Nanobody substitutions against a rhodanese domain-containing protein

The target is a rhodanese domain-containing protein from Odontellaceae, possibly a single domain of it.

Target sequence: MDLSSKEEVRKAASDPRVVFIDVRSHEEVSLKSLKRPYIHAPCVVTECNRLEEEGEKLVPEKDVPIVLFCRSGRRASKAKEVLQGMGYTNIFNAGGITDLDHLFED

Starting nanobody: QVQLQESGGGLVEAGGSLRLSCLGSGLTDSLIFMGWFRQAPGKEREFVASILSRDGRTNYADSVKGRFTISRDNAKNTVYLQMSSLKPEDTAVYYCAGYYIGYPSVWGQGTQVTVSS

In silico complex, binder last:
Amino acid sequence: MDLSSKEEVRKAASDPRVVFIDVRSHEEVSLKSLKRPYIHAPCVVTECNRLEEEGEKLVPEKDVPIVLFCRSGRRASKAKEVLQGMGYTNIFNAGGITDLDHLFED
Amino acid sequence: QVQLQESGGGLVEAGGSLRLSCLGSGLTDSLIFMGWFRQAPGKEREFVASILSRDGRTNYADSVKGRFTISRDNAKNTVYLQMSSLKPEDTAVYYCAGYYIGYPSVWGQGTQVTVSS
Repeated sequence: MDLSSKEEVRKAASDPRVVFIDVRSHEEVSLKSLKRPYIHAPCVVTECNRLEEEGEKLVPEKDVPIVLFCRSGRRASKAKEVLQGMGYTNIFNAGGITDLDHLFED
Repeated sequence: QVQLQESGGGLVEAGGSLRLSCLGSGLTDSLIFMGWFRQAPGKEREFVASILSRDGRTNYADSVKGRFTISRDNAKNTVYLQMSSLKPEDTAVYYCAGYYIGYPSVWGQGTQVTVSS
């Protein structure tokens, strides 16, 4: 998995333009969701339909920091590939939502 | 059935050039981009370049900007990666991939590029 370091994610998360994208299933989000604003764009390891179809509408600026997360980072790695192919340049894989929550506890 | 086949890999000296080809067939209406990714031994797969189906815009990883050029020939259903000023760190298996709305991404089997010092 192409995981970003905790330092990279923390720095990205501190940028006021940051966009958090949860790529977990609808069911997973209904059980636990990030306590900050986020975009929900479900992926599986083979495809990320909402990002593929609506990505430029959801995130119009190609250089804003994007923090992707799922349960472990595998789906977020796929989402990163999709966004890179679409021209986004500032993308971070934070791994799981639990790892991301720990960054915000301080 | 969508299939992609890479060709053009090989051994080349540092500073040299190589052209990769990706012959494909697929769902042209749903295609978002064709792209090249690479994976060196022991490393994660990384993005190299893409060309958007809708308008032909190209995107490149910072590590290859100015050295690599992606292009396509729609009549031949082929995407190319022209690699110039090759460095040993460009050594990897190069994969062609197609990303589609409503369809899993499709990957070729890969072609080895080895850049000797």

The site spans helices and loops, with an acidic stretch including target Glu47, Glu52 and Glu56 and a partly nonpolar one from Glu81 to Gly87. Numbering is sequential along each chain, rather than by an antibody scheme. Every structure and binding outcome here is computed, and none is measured. Each round makes substitutions in the nanobody's working design, the best so far, and is compared with it.

Problem 1. In CDR3, Tyr100 grazes target Glu52, while Ser105 hydrogen-bonds to target Thr46 and Lys78. Might Tyr100Gly + Ser105Tyr be expected to bind more poorly?

Solution. Yes, far poorer binding is expected, and no reliable complex emerges. A looser loop or crowding at 105 could be responsible.

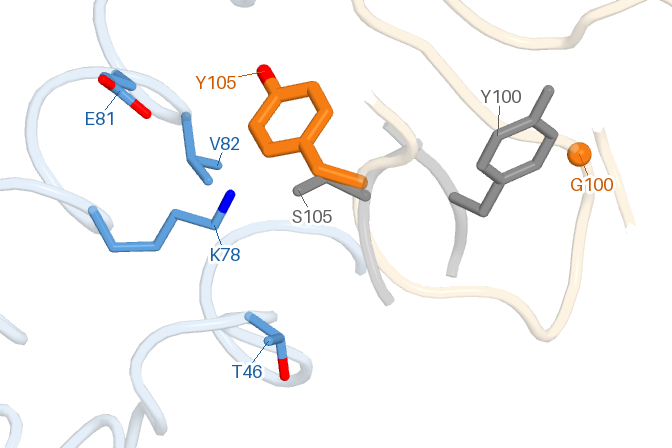
Tyr100Gly + Ser105Tyr overlaid on the earlier pose near target Thr46, Lys78 and Glu81, with old side chains gray, new ones orange and target residues blue. Dashes in these pictures mark polar contacts in a single prediction; the discussion ignores those that don't recur across predictions.

Problem 2. CDR3 Tyr99 hydrogen-bonds to target Glu81 and rests against Val82. Does Tyr99Arg reduce predicted binding?

Solution. No, predicted binding holds, and tyrosine stays. Arginine keeps the target Val82 contact, forms a salt bridge with Glu52 and bonds to the Thr46 backbone. Lost hydrogen bonds from nanobody Asn59 and Ser105 may offset this.

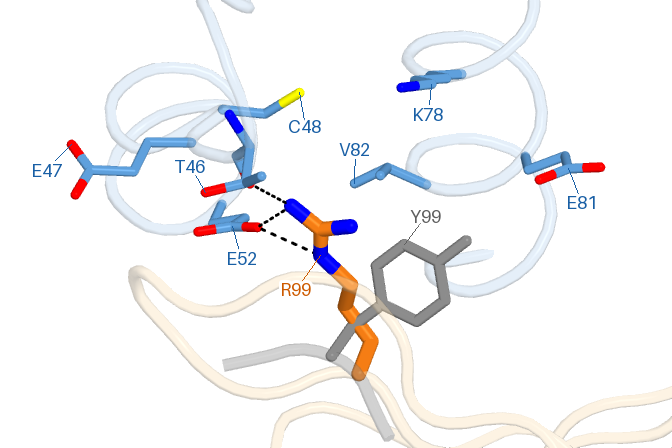
Tyr99Arg with target Thr46, Glu52, Glu81 and Val82.

Problem 3. The backbone of CDR3 Tyr103 hydrogen-bonds to target Glu47. Is modelled binding preserved, improved or reduced following Tyr103Ser?

Solution. Improved in the model, so Ser103 joins the working design. Serine only brushes target Glu47 and Asn49. The contacts do not explain the gain, though the ring appears dispensable.

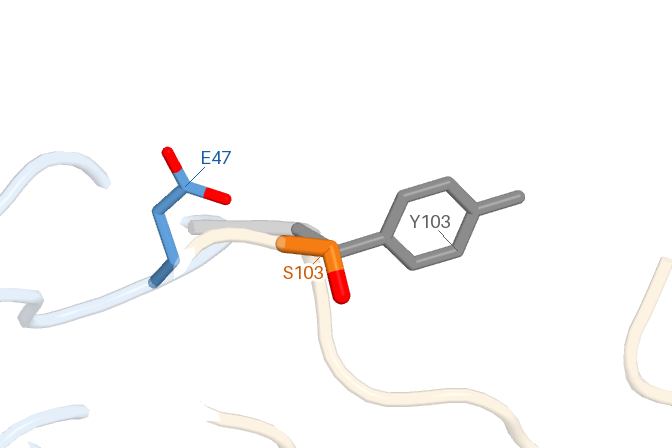
Tyr103Ser with target Glu47.

Problem 4. Tyr99 meets target Glu81 and Val82, and CDR3 Gly102 skims Asn49 and Glu52. Might Tyr99Arg + Gly102Lys be expected to bind more poorly?

Solution. Yes, poorer binding is expected. Arg99 again pairs with target Glu52, lysine makes only glancing contacts, and nanobody Ile101 leaves target Glu53. Arginine alone was neutral earlier, so suspicion falls on lysine, which may disturb the loop.

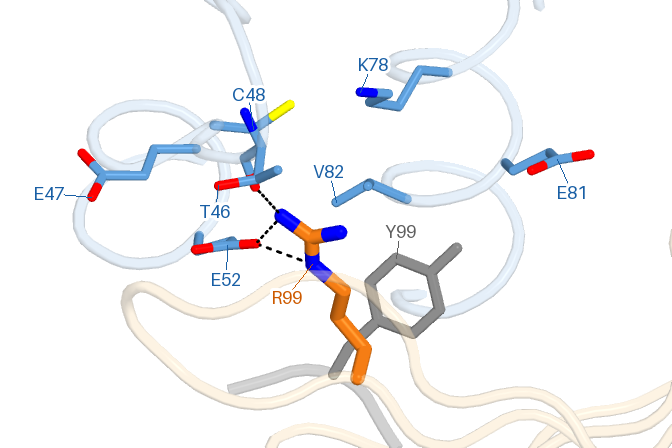
Tyr99Arg with target Thr46, Glu52, Glu81 and Val82.

Problem 5. CDR1 Ile32 lies against target Glu52. Does Ile32Leu reduce predicted binding?

Solution. No, it increases predicted binding, and Leu32 is carried forward. Leucine keeps target Glu52 and also reaches Met86, while nanobody Tyr99 gains packing against target Glu81. Branching farther from the backbone probably suits the nonpolar methionine surface.

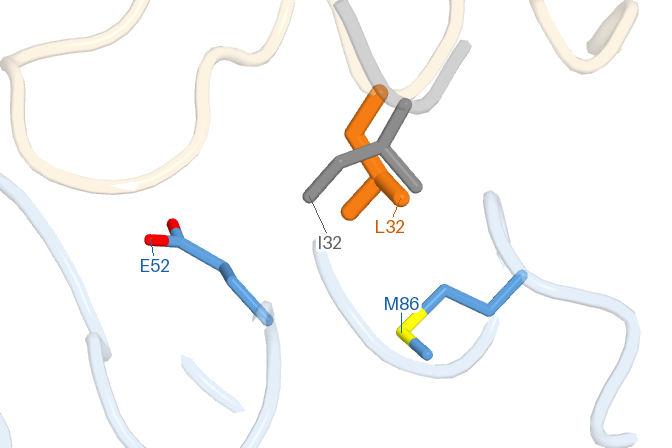
Ile32Leu with target Glu52 and Met86.

Problem 6. CDR1 Phe33 covers target Val82 and Gly85, and Tyr99 contacts Glu81 and Val82. Is modelled binding preserved, improved or reduced following Phe33Leu + Tyr99Leu?

Solution. Greatly reduced in the model. Leu33 retains only target Gly85, and Leu99 only Val82. Two smaller side chains probably leave this surface underfilled, but their effects cannot be separated.

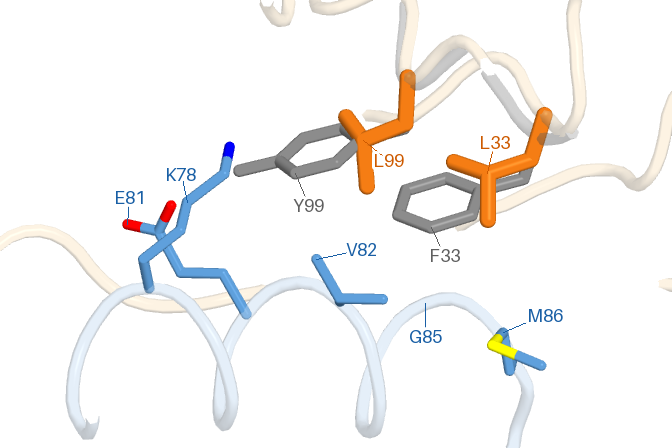
Phe33Leu + Tyr99Leu with target Glu81, Val82 and Gly85.

Problem 7. With Leu32 in place, Tyr99 still bonds to target Glu81 and presses on it and Val82. Might Tyr99Arg be expected to bind more poorly here?

Solution. No; predicted binding is similar, and tyrosine stays. Arginine's links to target Glu52 and Thr46 return, apparently balanced by losing the Glu81 contacts and the bond from nanobody Ser105 to target Lys78.

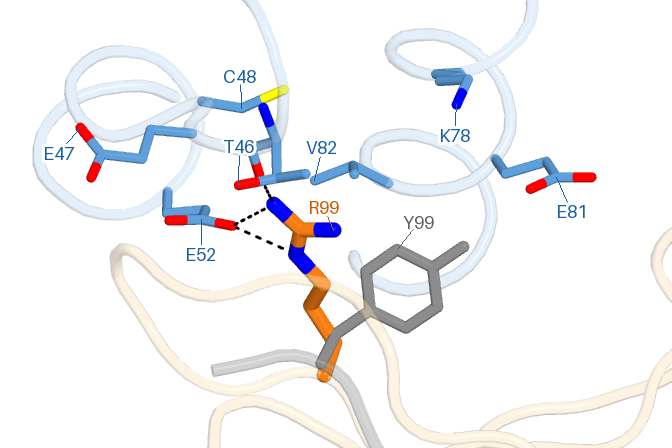
Tyr99Arg with target Thr46, Glu52, Lys78 and Glu81.

Problem 8. CDR3 Pro104 sits against target Thr46. Does Pro104Gly reduce predicted binding?

Solution. Yes, predicted binding drops sharply. Glycine hardly reaches target Thr46 or Glu47. Proline probably supplies both a packing surface and stiffness that holds the loop in position.

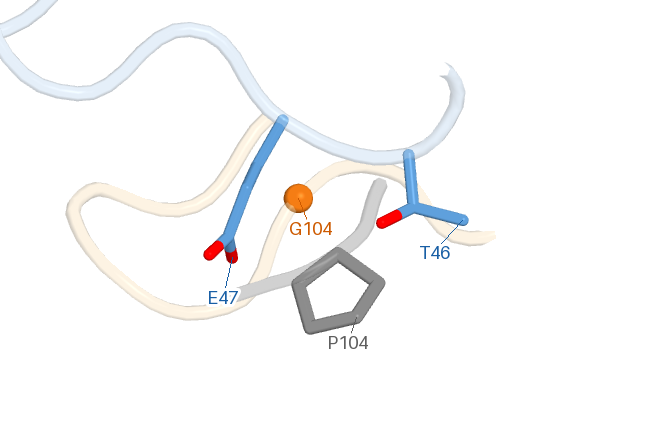
Pro104Gly with target Thr46 and Glu47.

Problem 9. Tyr99 bonds to target Glu81 and packs against it and Val82, while the Ser103 backbone bonds to Glu47. Is modelled binding preserved, improved or reduced following Tyr99Phe + Ser103Lys?

Solution. Improved in the model, and both enter the working design. Phenylalanine keeps the packing without the hydrogen bond. Lysine grazes target Thr46, Glu47 and Glu52, where positive charge may help even without a salt bridge. Nanobody Ser105 gains a backbone bond to target Thr46, and Trp107 packs against target Glu81. Neither substitution can be credited alone.

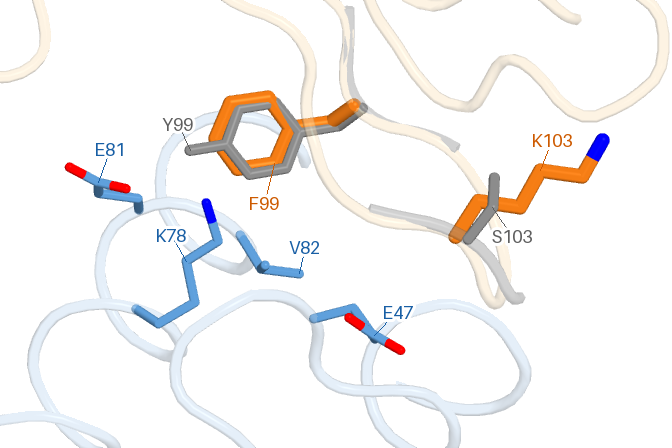
Tyr99Phe + Ser103Lys with target Glu47, Glu81 and Val82.

Problem 10. Phe33 rests on target Val82 and Gly85. Might Phe33Ala be expected to bind more poorly?

Solution. Yes, much poorer binding is expected, with no dependable docking. Glycine leaves a helix surface exposed, which a flat ring can presumably cover and a methyl group cannot.

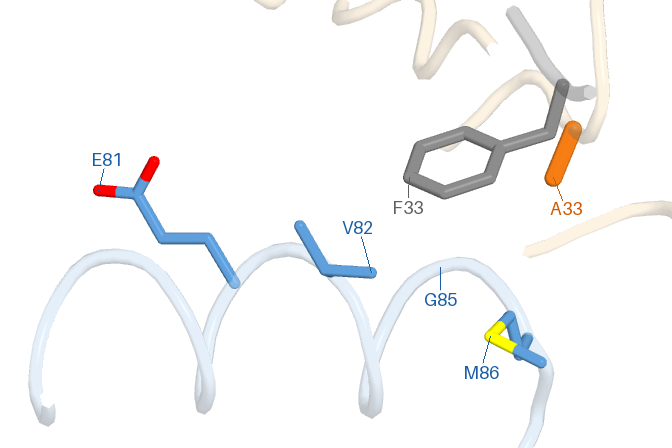
Phe33Ala with target Val82, Gly85 and Met86.

Problem 11. Tyr100 lightly touches target Glu52, and Lys103 brushes Thr46, Glu47 and Glu52. Does Tyr100Lys + Lys103Ile reduce predicted binding?

Solution. Yes, it reduces predicted binding. Both new residues remain marginal to the interface, and nanobody Phe33 gains target Met86, so the contacts leave the decline unexplained.

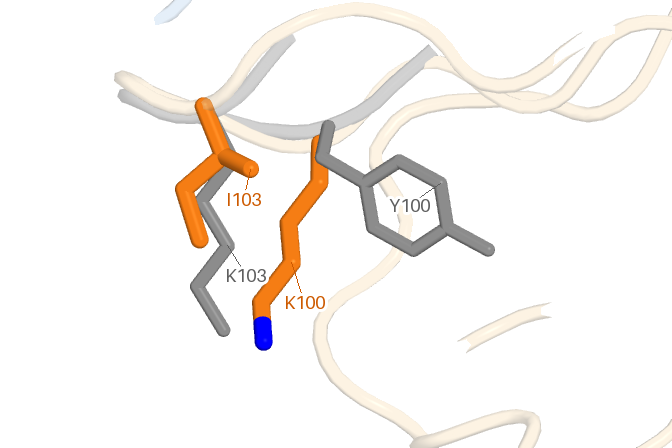
Tyr100Lys + Lys103Ile, with no target residue close enough to draw.

Problem 12. Phe99 packs against target Glu81 and Val82. Is modelled binding preserved, improved or reduced following Phe99Trp?

Solution. Greatly reduced in the model. Tryptophan keeps both contacts, but nanobody Ile101 and Gly102 lose their hold on target Glu52. The broad double ring likely displaces the neighboring loop in a way that flexible arginine avoids.

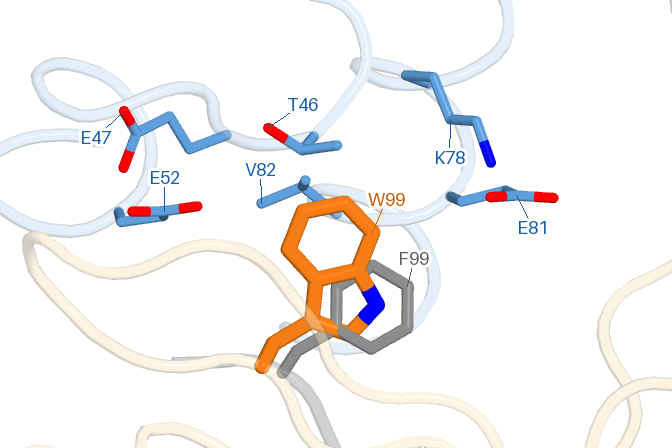
Phe99Trp with target Glu52, Glu81 and Val82.

Problem 13. Leu32 contacts target Glu52 and Met86, while CDR2 Ser50 nestles against Gly85 and bonds to its backbone. Might Leu32Asn + Ser50Asn be expected to bind more poorly?

Solution. Yes, far poorer binding is expected, and the binding position becomes uncertain. Lost nonpolar packing at 32, added bulk at 50, or both could account for it.

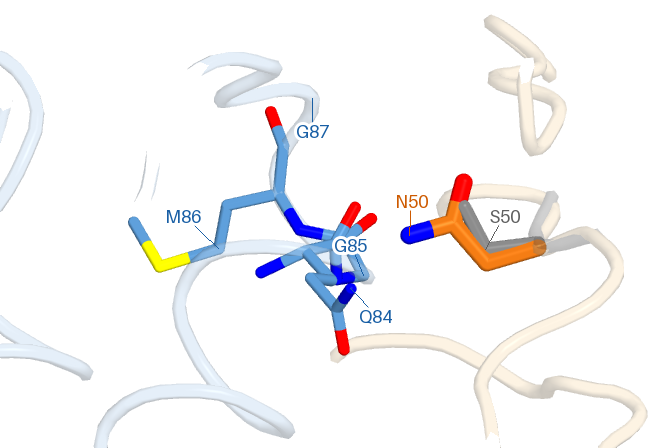
Ser50Asn overlaid on the earlier pose near target Gln84, Gly85 and Met86.

Problem 14. The nanobody's CDR2 Leu52 skims target Gly85 and Met86, and its Gly102 backbone bonds to target Glu52. Does Leu52Phe + Gly102Ala reduce predicted binding?

Solution. Yes, predicted binding falls. Phenylalanine meets target Met86 and alanine keeps the backbone bond, but nanobody Phe33 loses target Val82 and Ile101 loses target Glu52. Either added bulk may shift its neighbors.

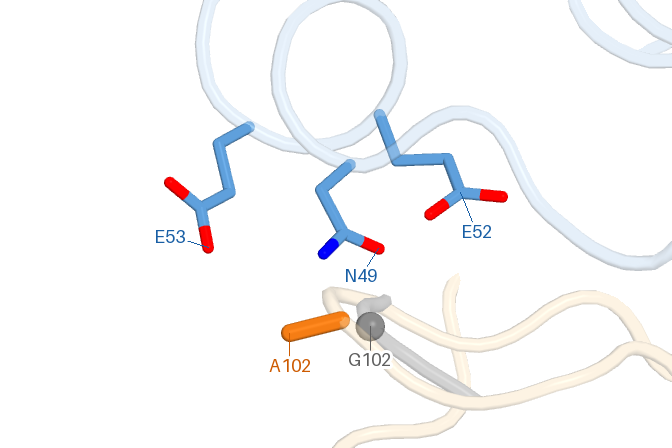
Gly102Ala with target Asn49, Glu52 and Glu53.

Problem 15. Ser50 fits against target Gly85 and bonds to its backbone. Is modelled binding preserved, improved or reduced following Ser50Arg?

Solution. Greatly reduced in the model, which finds no convincing complex. So close an approach to the target backbone probably leaves room for only a small side chain.

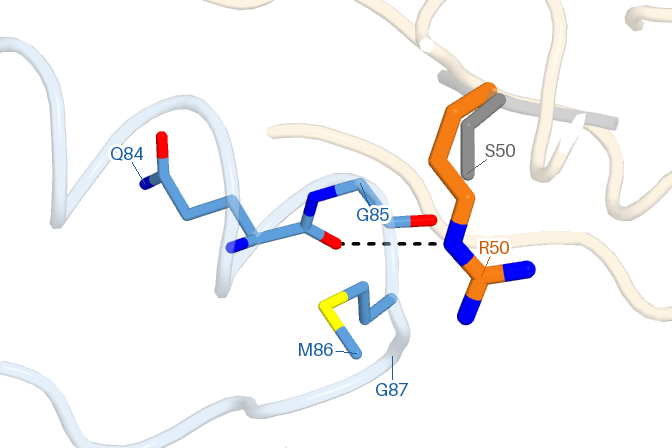
Ser50Arg with target Gln84, Gly85 and Met86.

Problem 16. CDR2 Asn59 bonds to the target Gly85 backbone and touches Gly87, while Gly102 bonds to target Glu52. Might Asn59Asp + Gly102Asn be expected to bind more poorly?

Solution. Yes, much poorer binding is expected, without a trustworthy pose. Aspartate cannot ordinarily donate a hydrogen bond to a backbone carbonyl, and asparagine may crowd CDR3. Either could be the cause.

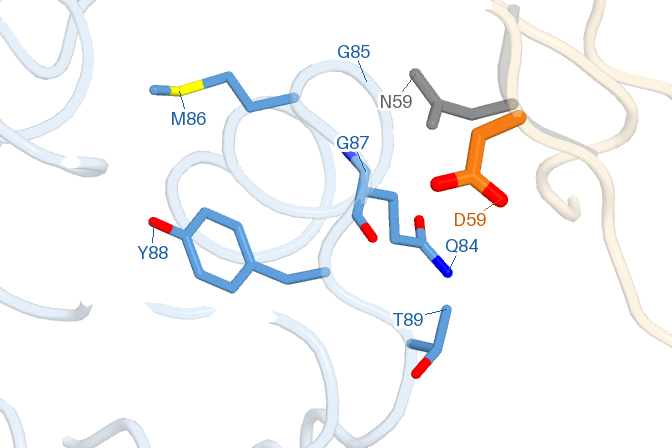
Asn59Asp with target Gly85, Met86 and Gly87.

Problem 17. Nanobody Leu52 makes faint contact with target Gly85 and Met86. Does Leu52Ile reduce predicted binding?

Solution. No, predicted binding holds, and leucine stays. Isoleucine and nanobody Phe33 both pack against target Met86, suggesting that more contact there does not always help.

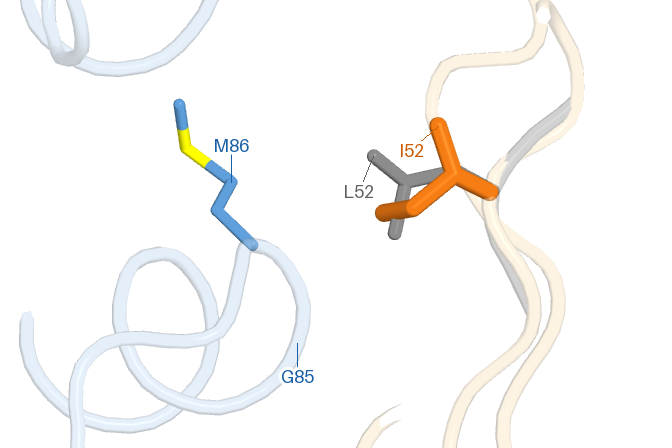
Leu52Ile with target Gly85 and Met86.

The best design comes from round 9 and carries Ile32Leu + Tyr99Phe + Tyr103Lys relative to the start. It is predicted to bind far better, with a confidently modelled interface.

Final nanobody: QVQLQESGGGLVEAGGSLRLSCLGSGLTDSLLFMGWFRQAPGKEREFVASILSRDGRTNYADSVKGRFTISRDNAKNTVYLQMSSLKPEDTAVYYCAGFYIGKPSVWGQGTQVTVSS

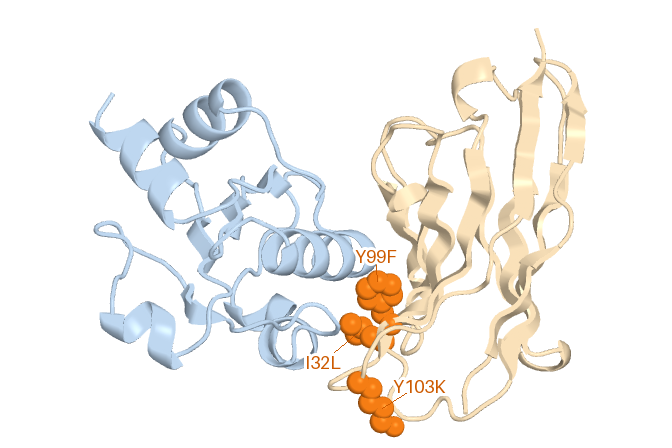
The final complex, with the target pale blue, the nanobody pale orange and side chains differing from the start as orange spheres.

The predictions favor closely fitted packing over target Glu81 to Met86: leucine at nanobody position 32, an aromatic ring at 33 and a single ring at 99, where arginine also matches tyrosine. Small Ser50 and the amide of Asn59 hydrogen-bond to the target Gly85 backbone. Framework Phe37, Arg45, Phe47 and Trp107 also contact this helix, though they remain untested.

Along the acidic stretch, the predictions favor rigid Pro104 against target Thr46 and serine over tyrosine at 103, with lysine there in the best design. Tyr100, Gly102 and Ser105 appear worth keeping, although they are only ever changed in pairs of substitutions. The models disfavor shrinking Phe33, enlarging Ser50, replacing Pro104 with glycine and placing tryptophan at 99, and an added salt bridge brings no predicted gain when it costs existing contacts.